# Case Study: A Helical Minibinder Against an HTH marR-Type Domain-Containing Protein from *Deinococcus*

The target was the HTH marR-type domain-containing protein from *Deinococcus*, and the binder was a minibinder of 74 residues.

Target sequence: MTPEQDQFIQRMTQVFEAQGAQRILGMLLGALLIHPEGQMNAQELQESLHVSRAAVSQGCTTLEQIGFIEKIRVKGERKSYYRIRPGVWERIALQGIKKLQMFVDVADYGLQLAPNSQLADMKSFFEYWQAAYPRILAEWHSTRKQP

Starting binder sequence: SRPKTVEEAVELFVQGRMTFEDLREFAEANSSNIAEAFALIAAELRRRAEDGDEEARRLLPEFQDFAQFHILLN

Modelled complex:
């Protein structure tokens, strides 16, 4: 790990700590993000992060259970490797878009009580973003798969 | 009334008696490590899904997405 890679991992650790999660989870995810191949086995994680086998095992189980990472089998390799599950960022963004539904719902309630342009504008804006996301995601996928 | 274990909370959740936010509040109140609490909830949903609980099978990926979002962006 270069000093710059260690700094990146430390920033990922801070993100997880800020959300009440263990530092080891940010370290593991950060290592997988910065790794050139995007996959590492448990021994590589232990050695790269200077952490115990138990910490890697427990942290990877946690990340796997909540769906951040997955185990993969590499042909000809006895050890399992971990990688970030494909589509994680798109799913996180989708959750953020779904959370905007609460604003649409409250604007709808307000419009039933007192129709006005401010509430209509509020509802319209958030509905637009919710409807647009599938198109934006489709465009994203089409551009990413081209060299 | 208020669940005291992951199994009780997940039972109420699959019955529609707890929301995603209720599960987050349960996780925060009953663990010093919210990601580990989320992982235990996901594991129980998976166990129920593997045992044939159709609602747990439907809810597991939705809960995982909720947990990932909360940990990174909330």

Every structure described here was predicted by computer, and every outcome was a score computed at the modelled interface, not a laboratory measurement.

## 1. L to N at position 73

The first step made one replacement in the binder's helix 4, L to N at position 73. It scored far below the parent sequence, which was kept. L73 had packed against the target's I92. With N73 the prediction gave no trustworthy placement of the binder, so no new contacts could be read. A likely reason is polarity: N offers an amide where a greasy side chain had met another.

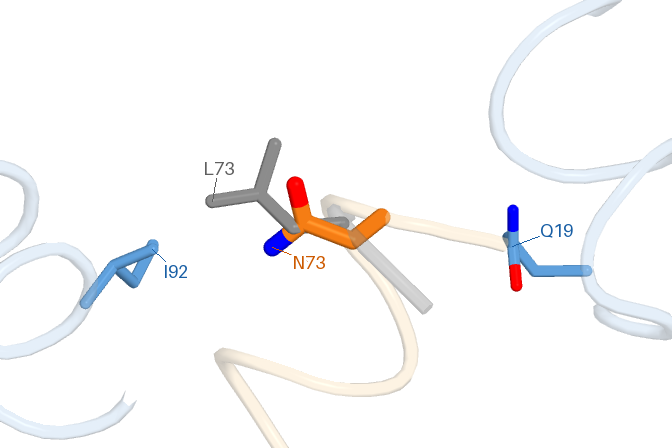
Close-up of L to N at position 73, laid onto the earlier design's pose, with the old side chain gray, the new one orange and the target's Q19 and I92 blue. Each close-up shows one of several predicted models, with close polar atoms joined by dashes; the discussion ignores those that don't recur across predictions.

## 2. A to G at position 42

This step changed helix 3 of the binder, A to G at position 42. The variant ranked far worse, and the parent sequence stayed as it was. A42 had made only a light contact with the target's Q65, and the model of G42 was too uncertain to show what replaced it. The replacement removed just one methyl group, and so slight a contact does not explain so large a loss.

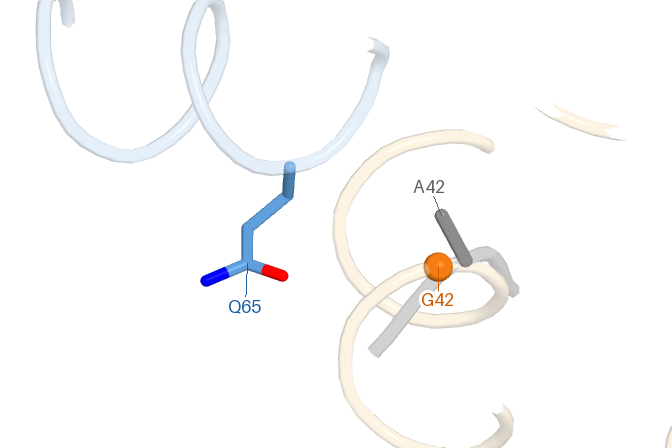
Close-up of A to G at position 42, with the target's Q65.

## 3. L to S at position 40 and Q to L at position 68

Two replacements came together, L to S at position 40 in helix 3 and Q to L at position 68 in helix 4. The pair scored about level with the parent sequence and was not carried forward. Position 40 had no steady target contact before or after. Q68 had hydrogen-bonded to the backbone of the target's I66 and G67 while packing on G67, F68 and I92. L68 gave up those bonds but packed on I66, G67, F68, V88 and I92, while the binder's I71 lost its packing on F68. Nonpolar contact may have roughly paid for the lost polar contact.

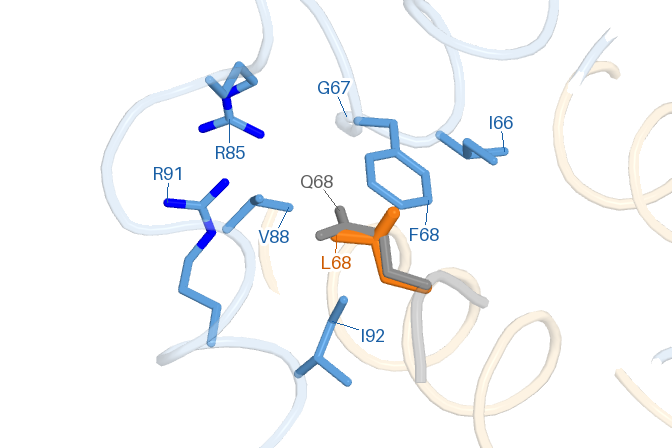
Close-up of Q to L at position 68, with the target's I66, G67, F68, R85, V88, R91 and I92.

## 4. N to D at position 33

Here the replacement was N to D at position 33, in a loop of the binder. No real change in predicted binding followed, and the parent sequence was retained. Both N33 and D33 hydrogen-bonded to the target's Q22 and packed on it. Nearby, the binder's I34 gained packing on A21 and F38 gained packing on I66, without a clear benefit. The level result fits the preserved contact: both side chains are polar and similar in size.

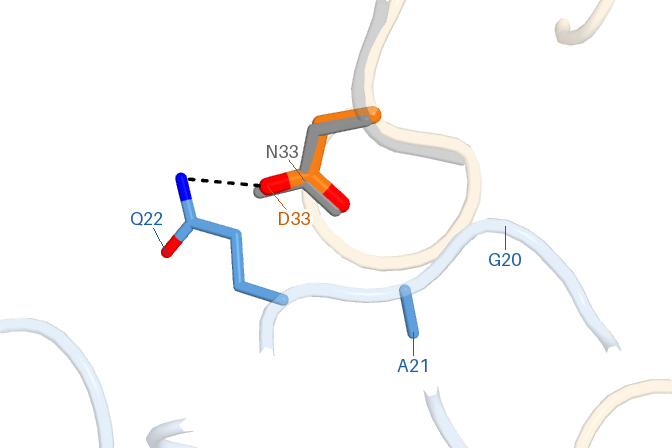
Close-up of N to D at position 33, with the target's G20, A21 and Q22.

## 5. A to I at position 35 and L to Y at position 72

This step joined A to I at position 35 in helix 3 with L to Y at position 72 in helix 4. Together they were predicted to weaken binding greatly, so neither was kept. A35 had lightly touched the target's A21, L25, T62 and I66, while L72 had packed among F16, F68, W89 and I92. The new model was not reliable enough to give contacts for either residue. Both new side chains were larger, and crowding is a plausible cause, but the pair leaves open which one did the harm.

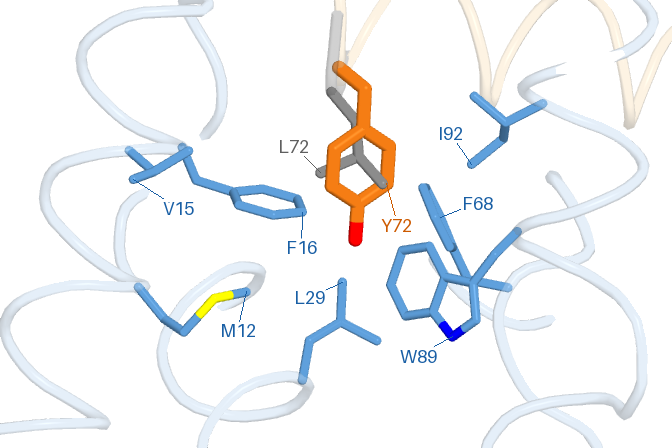
Close-up of L to Y at position 72, with the target's M12, V15, F16, L29, F68, W89 and I92.

## 6. A to E at position 42 and N to D at position 74

The replacements were A to E at position 42 in helix 3 and N to D at position 74, in the loop at the binder's C-terminal end. The double variant fell far below the parent sequence, which remained in place. A42 had only brushed the target's Q65, and N74 had used its backbone to hydrogen-bond to Q19. Neither new residue could be placed with confidence. Both changes added negative charge, which may have been unwelcome, though their separate effects cannot be told apart.

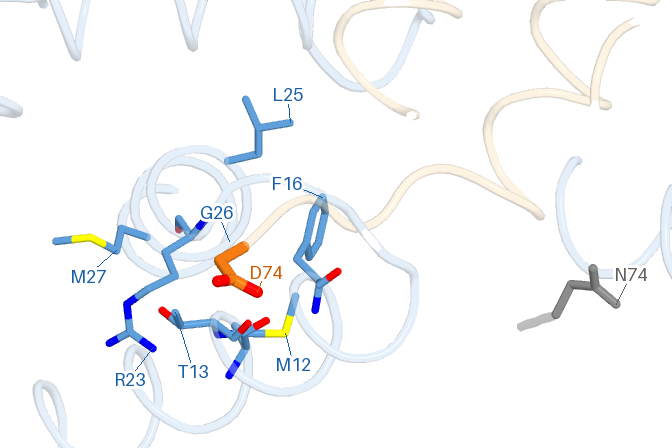
Close-up of N to D at position 74, laid onto the earlier design's pose, with the target's M12, T13, F16, R23, L25, G26 and M27.

## 7. I to V at position 71 and L to M at position 73

Two helix 4 residues changed at once, I to V at position 71 and L to M at position 73. The pair ranked better than the parent sequence, and both replacements were carried forward. I71 had packed on the target's F16 and F68; V71 packed on I66 and F68. L73 had packed on I92, whereas M73 made only light contact with Q19 and I92. The binder's Q68 also lost its packing on I92. Both positions stayed nonpolar, but the contacts did not grow and do not explain the gain, which belongs to the pair.

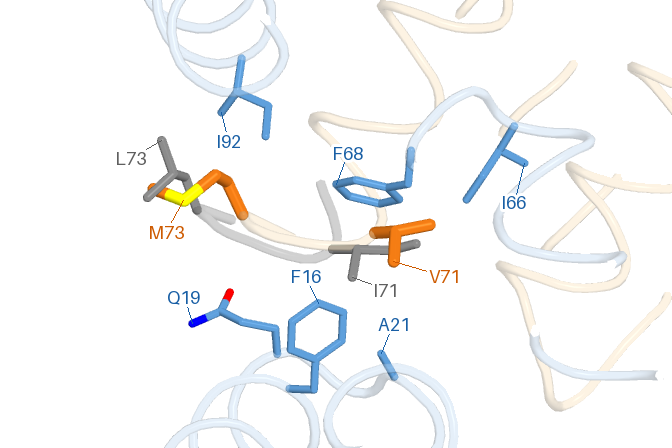
Close-up of I to V at position 71 and L to M at position 73, with the target's F16, Q19, A21, I66, F68 and I92.

## 8. N to Y at position 33 and L to E at position 72

Against the new parent sequence, this step combined N to Y at position 33 in the loop with L to E at position 72 in helix 4. The variant scored far below it, and both replacements were dropped. N33 had hydrogen-bonded to the target's Q22 and packed on it; L72 had packed on F16, W89 and I92. No dependable pose emerged for the variant. Placing a charged E among nonpolar and aromatic residues is a likely cause, but Y33 was not tested separately.

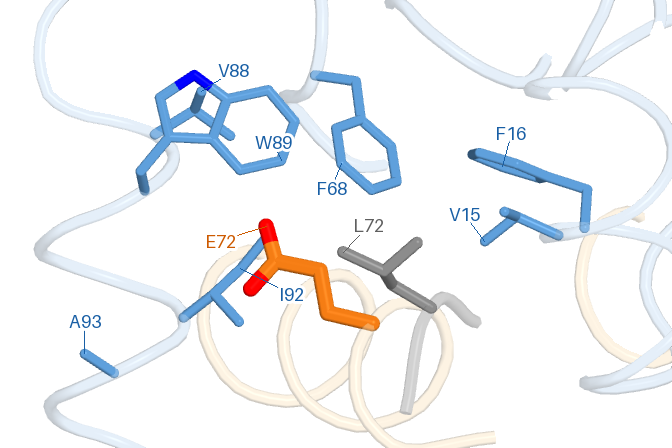
Close-up of L to E at position 72, laid onto the earlier design's pose, with the target's V15, F16, F68, V88, W89, I92 and A93.

## 9. A to S at position 39 and L to K at position 72

The replacements were A to S at position 39 in helix 3 and L to K at position 72 in helix 4. They were predicted to weaken binding by a wide margin, and the parent sequence did not change. A39 had packed on the target's T62 and Q65, and L72 on F16, W89 and I92. The variant's pose was again too doubtful to read. K put a positive charge where a nonpolar side chain had been, a plausible source of trouble, although S39 changed at the same time.

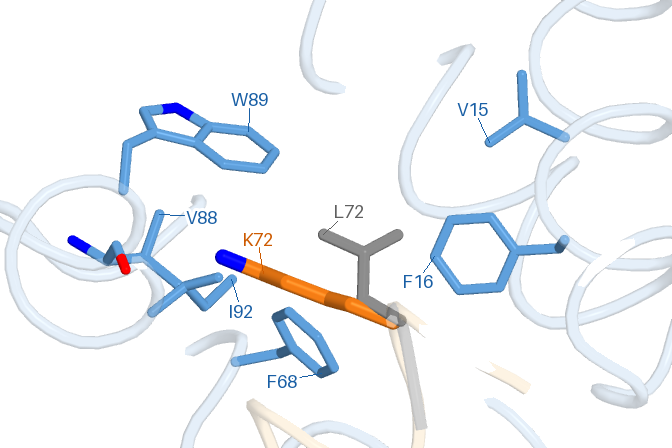
Close-up of L to K at position 72, laid onto the earlier design's pose, with the target's V15, F16, F68, V88, W89 and I92.

## 10. E to H at position 36 and Q to S at position 68

This step paired E to H at position 36 in helix 3 with Q to S at position 68 in helix 4. It finished roughly even with the parent sequence, and neither replacement was adopted. E36 had lightly touched the target's Q22 and T62; H36 lightly touched Q58 and T62. Q68 had hydrogen-bonded to the backbone of I66 and G67 and packed on G67 and F68. The smaller S68 lost those bonds and packed on F68 and I92. Since the score held, the hydrogen bonds of Q68 were perhaps not decisive.

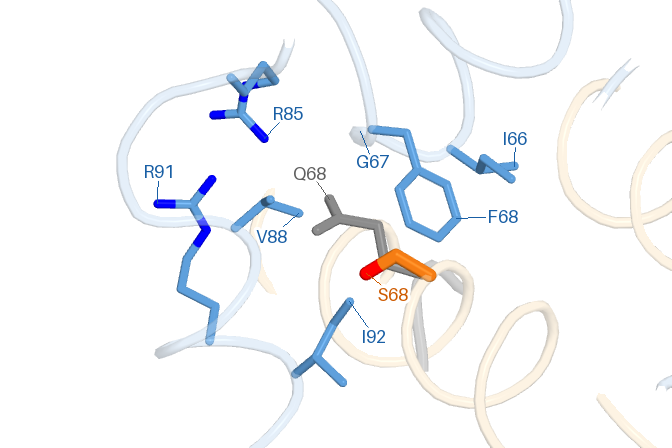
Close-up of Q to S at position 68, with the target's I66, G67, F68, R85, V88, R91 and I92.

## 11. R to Q at position 24

A single replacement was made in the binder's helix 2, R to Q at position 24. The variant ranked worse, and R24 was retained. Neither R24 nor Q24 made a steady contact with the target, so the contacts do not account for the loss. The change did remove a positive charge, which may have mattered at longer range or within the binder itself.

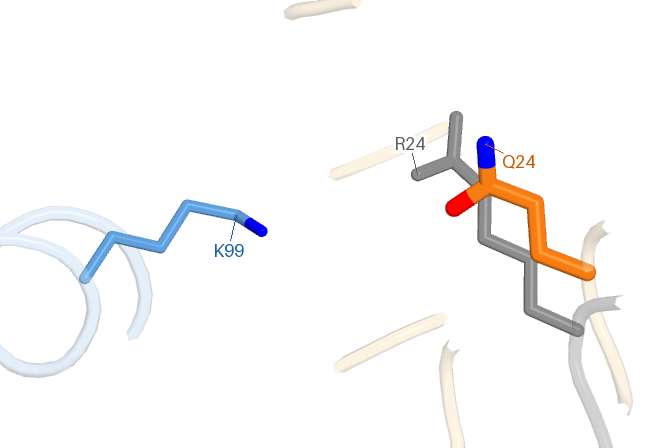
Close-up of R to Q at position 24, with the target's K99.

## 12. Q to M at position 68

This time position 68 in helix 4 changed alone, from Q to M. The replacement was predicted to strengthen binding, and M68 joined V71 and M73 in the parent sequence. Q68 had hydrogen-bonded to the backbone of the target's I66 and G67 and packed on G67 and F68. M68 gave up the hydrogen bonds, kept both packing contacts and added V88 and I92. The likely reason is that a long, nonpolar side chain suited these nonpolar neighbors better than an amide did.

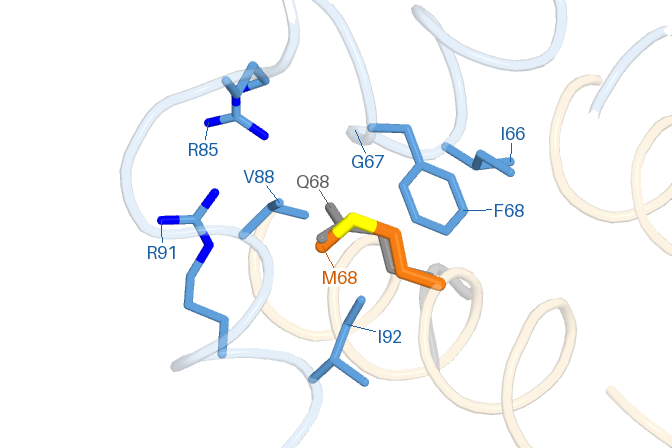
Close-up of Q to M at position 68, with the target's I66, G67, F68, R85, V88, R91 and I92.

## 13. S to L at position 32 and F to V at position 69

The two replacements were S to L at position 32 in the loop and F to V at position 69 in helix 4. Together they scored below the parent sequence and were not kept. S32 had lightly touched the target's G20, a contact L32 did not hold. F69 had packed on I92, Q95, G96 and K99, while V69 reached only I92 and Q95. The smaller side chain at position 69 probably contributed through its lost packing, but the share due to L32 is unknown.

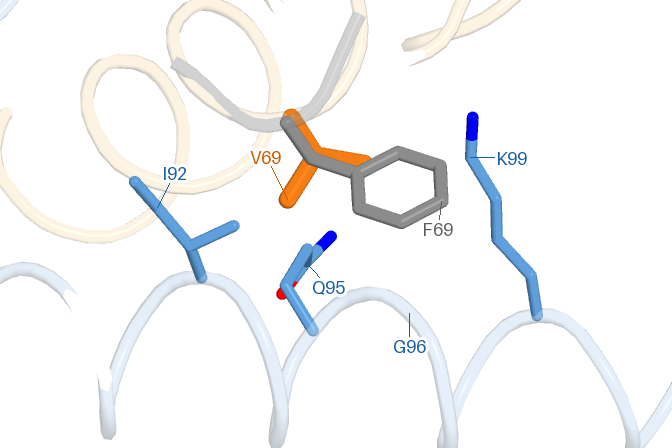
Close-up of F to V at position 69, with the target's I92, Q95, G96 and K99.

## 14. A to G at position 43

In helix 3, A was replaced by G at position 43. The score barely moved, and the parent sequence kept A43. Both A43 and G43 made the same light contact with the target's Q65. Little side chain was lost and little contact depended on it, which fits the level result.

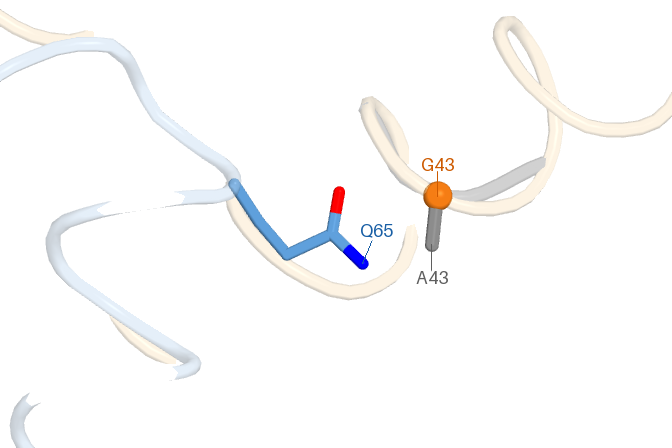
Close-up of A to G at position 43, with the target's Q65.

## 15. N to A at position 33 and A to S at position 39

This step combined N to A at position 33 in the loop with A to S at position 39 in helix 3. The variant came out on a par with the parent sequence, which was left unchanged. N33 had hydrogen-bonded to the target's Q22 and packed on it; A33 kept only the packing. A39 had packed on T62 and Q65, and S39 kept T62 alone. These small losses seemed tolerable together, possibly because both new side chains were small enough to fit.

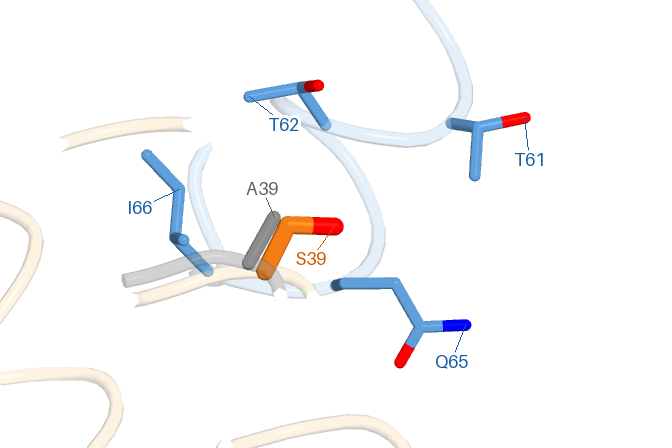
Close-up of A to S at position 39, with the target's T61, T62, Q65 and I66.

## 16. A to G at position 39 and F to Y at position 66

The replacements were A to G at position 39 in helix 3 and F to Y at position 66 in helix 4. The pair made no clear difference to predicted binding and was not carried forward. A39 had packed on the target's T62 and Q65; G39 only grazed Q65 and I66. F66 and Y66 both lightly touched Q95. Elsewhere in the binder, M68 gained packing on I66 while E36 lost a hydrogen bond to Q22. These modest gains and losses may have offset one another.

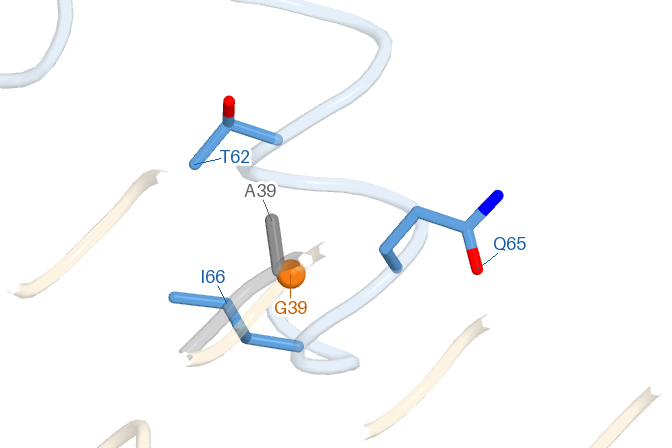
Close-up of A to G at position 39, with the target's T62, Q65 and I66.

## 17. D to G at position 65

One helix 4 residue was replaced, D to G at position 65. The variant ranked far worse, and D65 stayed. D65 had formed a salt bridge with the target's R91 and packed on R91 and Q95. G65 has no side chain to supply either contact, and the prediction no longer settled on a credible pose. Loss of the charge pairing is the likeliest reason.

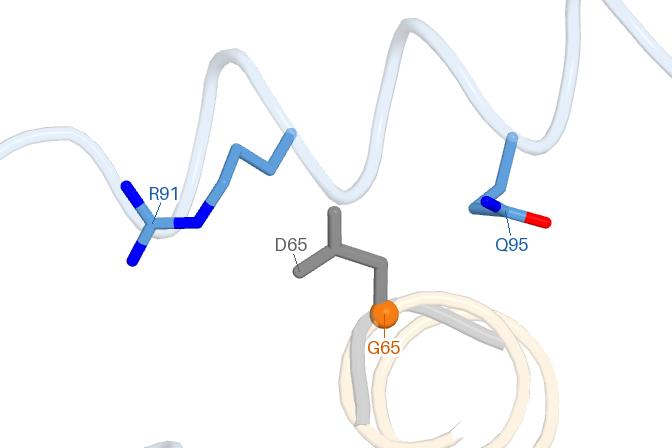
Close-up of D to G at position 65, laid onto the earlier design's pose, with the target's R91 and Q95.

## The final design

The best design carried three replacements, Q to M at position 68, I to V at position 71 and L to M at position 73. It ranked far better than the starting design, with a confidently predicted interface.

Final binder sequence: SRPKTVEEAVELFVQGRMTFEDLREFAEANSSNIAEAFALIAAELRRRAEDGDEEARRLLPEFQDFAMFHVLMN

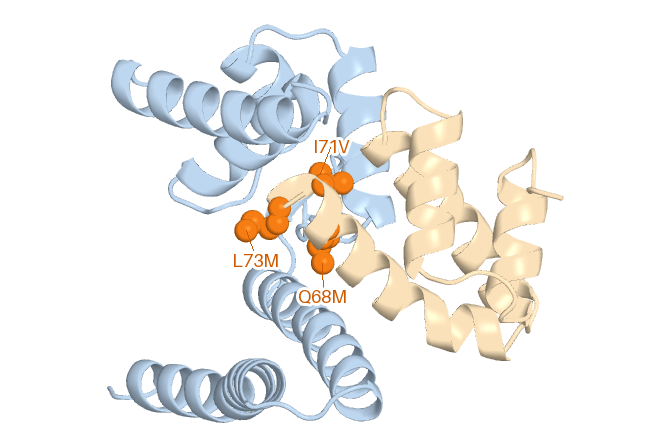
The whole final complex, with the target pale blue, the binder pale orange and the side chains that differ from the start shown as orange spheres.

## What this target wants from a binder

The predictions favored a binder whose helix 4 carried most of the interface. At position 72 they favored L, set among the target's F16, W89 and I92. Y, E and K all came with large losses there; each had a partner, but S39, the partner of K72, was tolerated in another pair. Position 68 favored long, nonpolar M, the one gain traced to a single replacement, while L and S were roughly neutral in pairs. At position 73 polar N was strongly disfavored, whereas M belonged to a successful pair with V71.

Position 65 called for an acidic side chain to meet the target's R91. Position 69 appeared to favor a broad aromatic such as F over V, with some doubt because L32 came along.

Helix 3 favored small residues facing the target's T62 and Q65. A42 was sensitive, since G alone was costly, while positions 39 and 43 were more forgiving. At position 33, D and A were tolerated, so its hydrogen bond to Q22 seemed dispensable. R24 was worth keeping, though its contacts did not show why.

The predictions advised against placing charge or extra bulk around F16, W89 and I92, and against giving up the charge pairing with R91.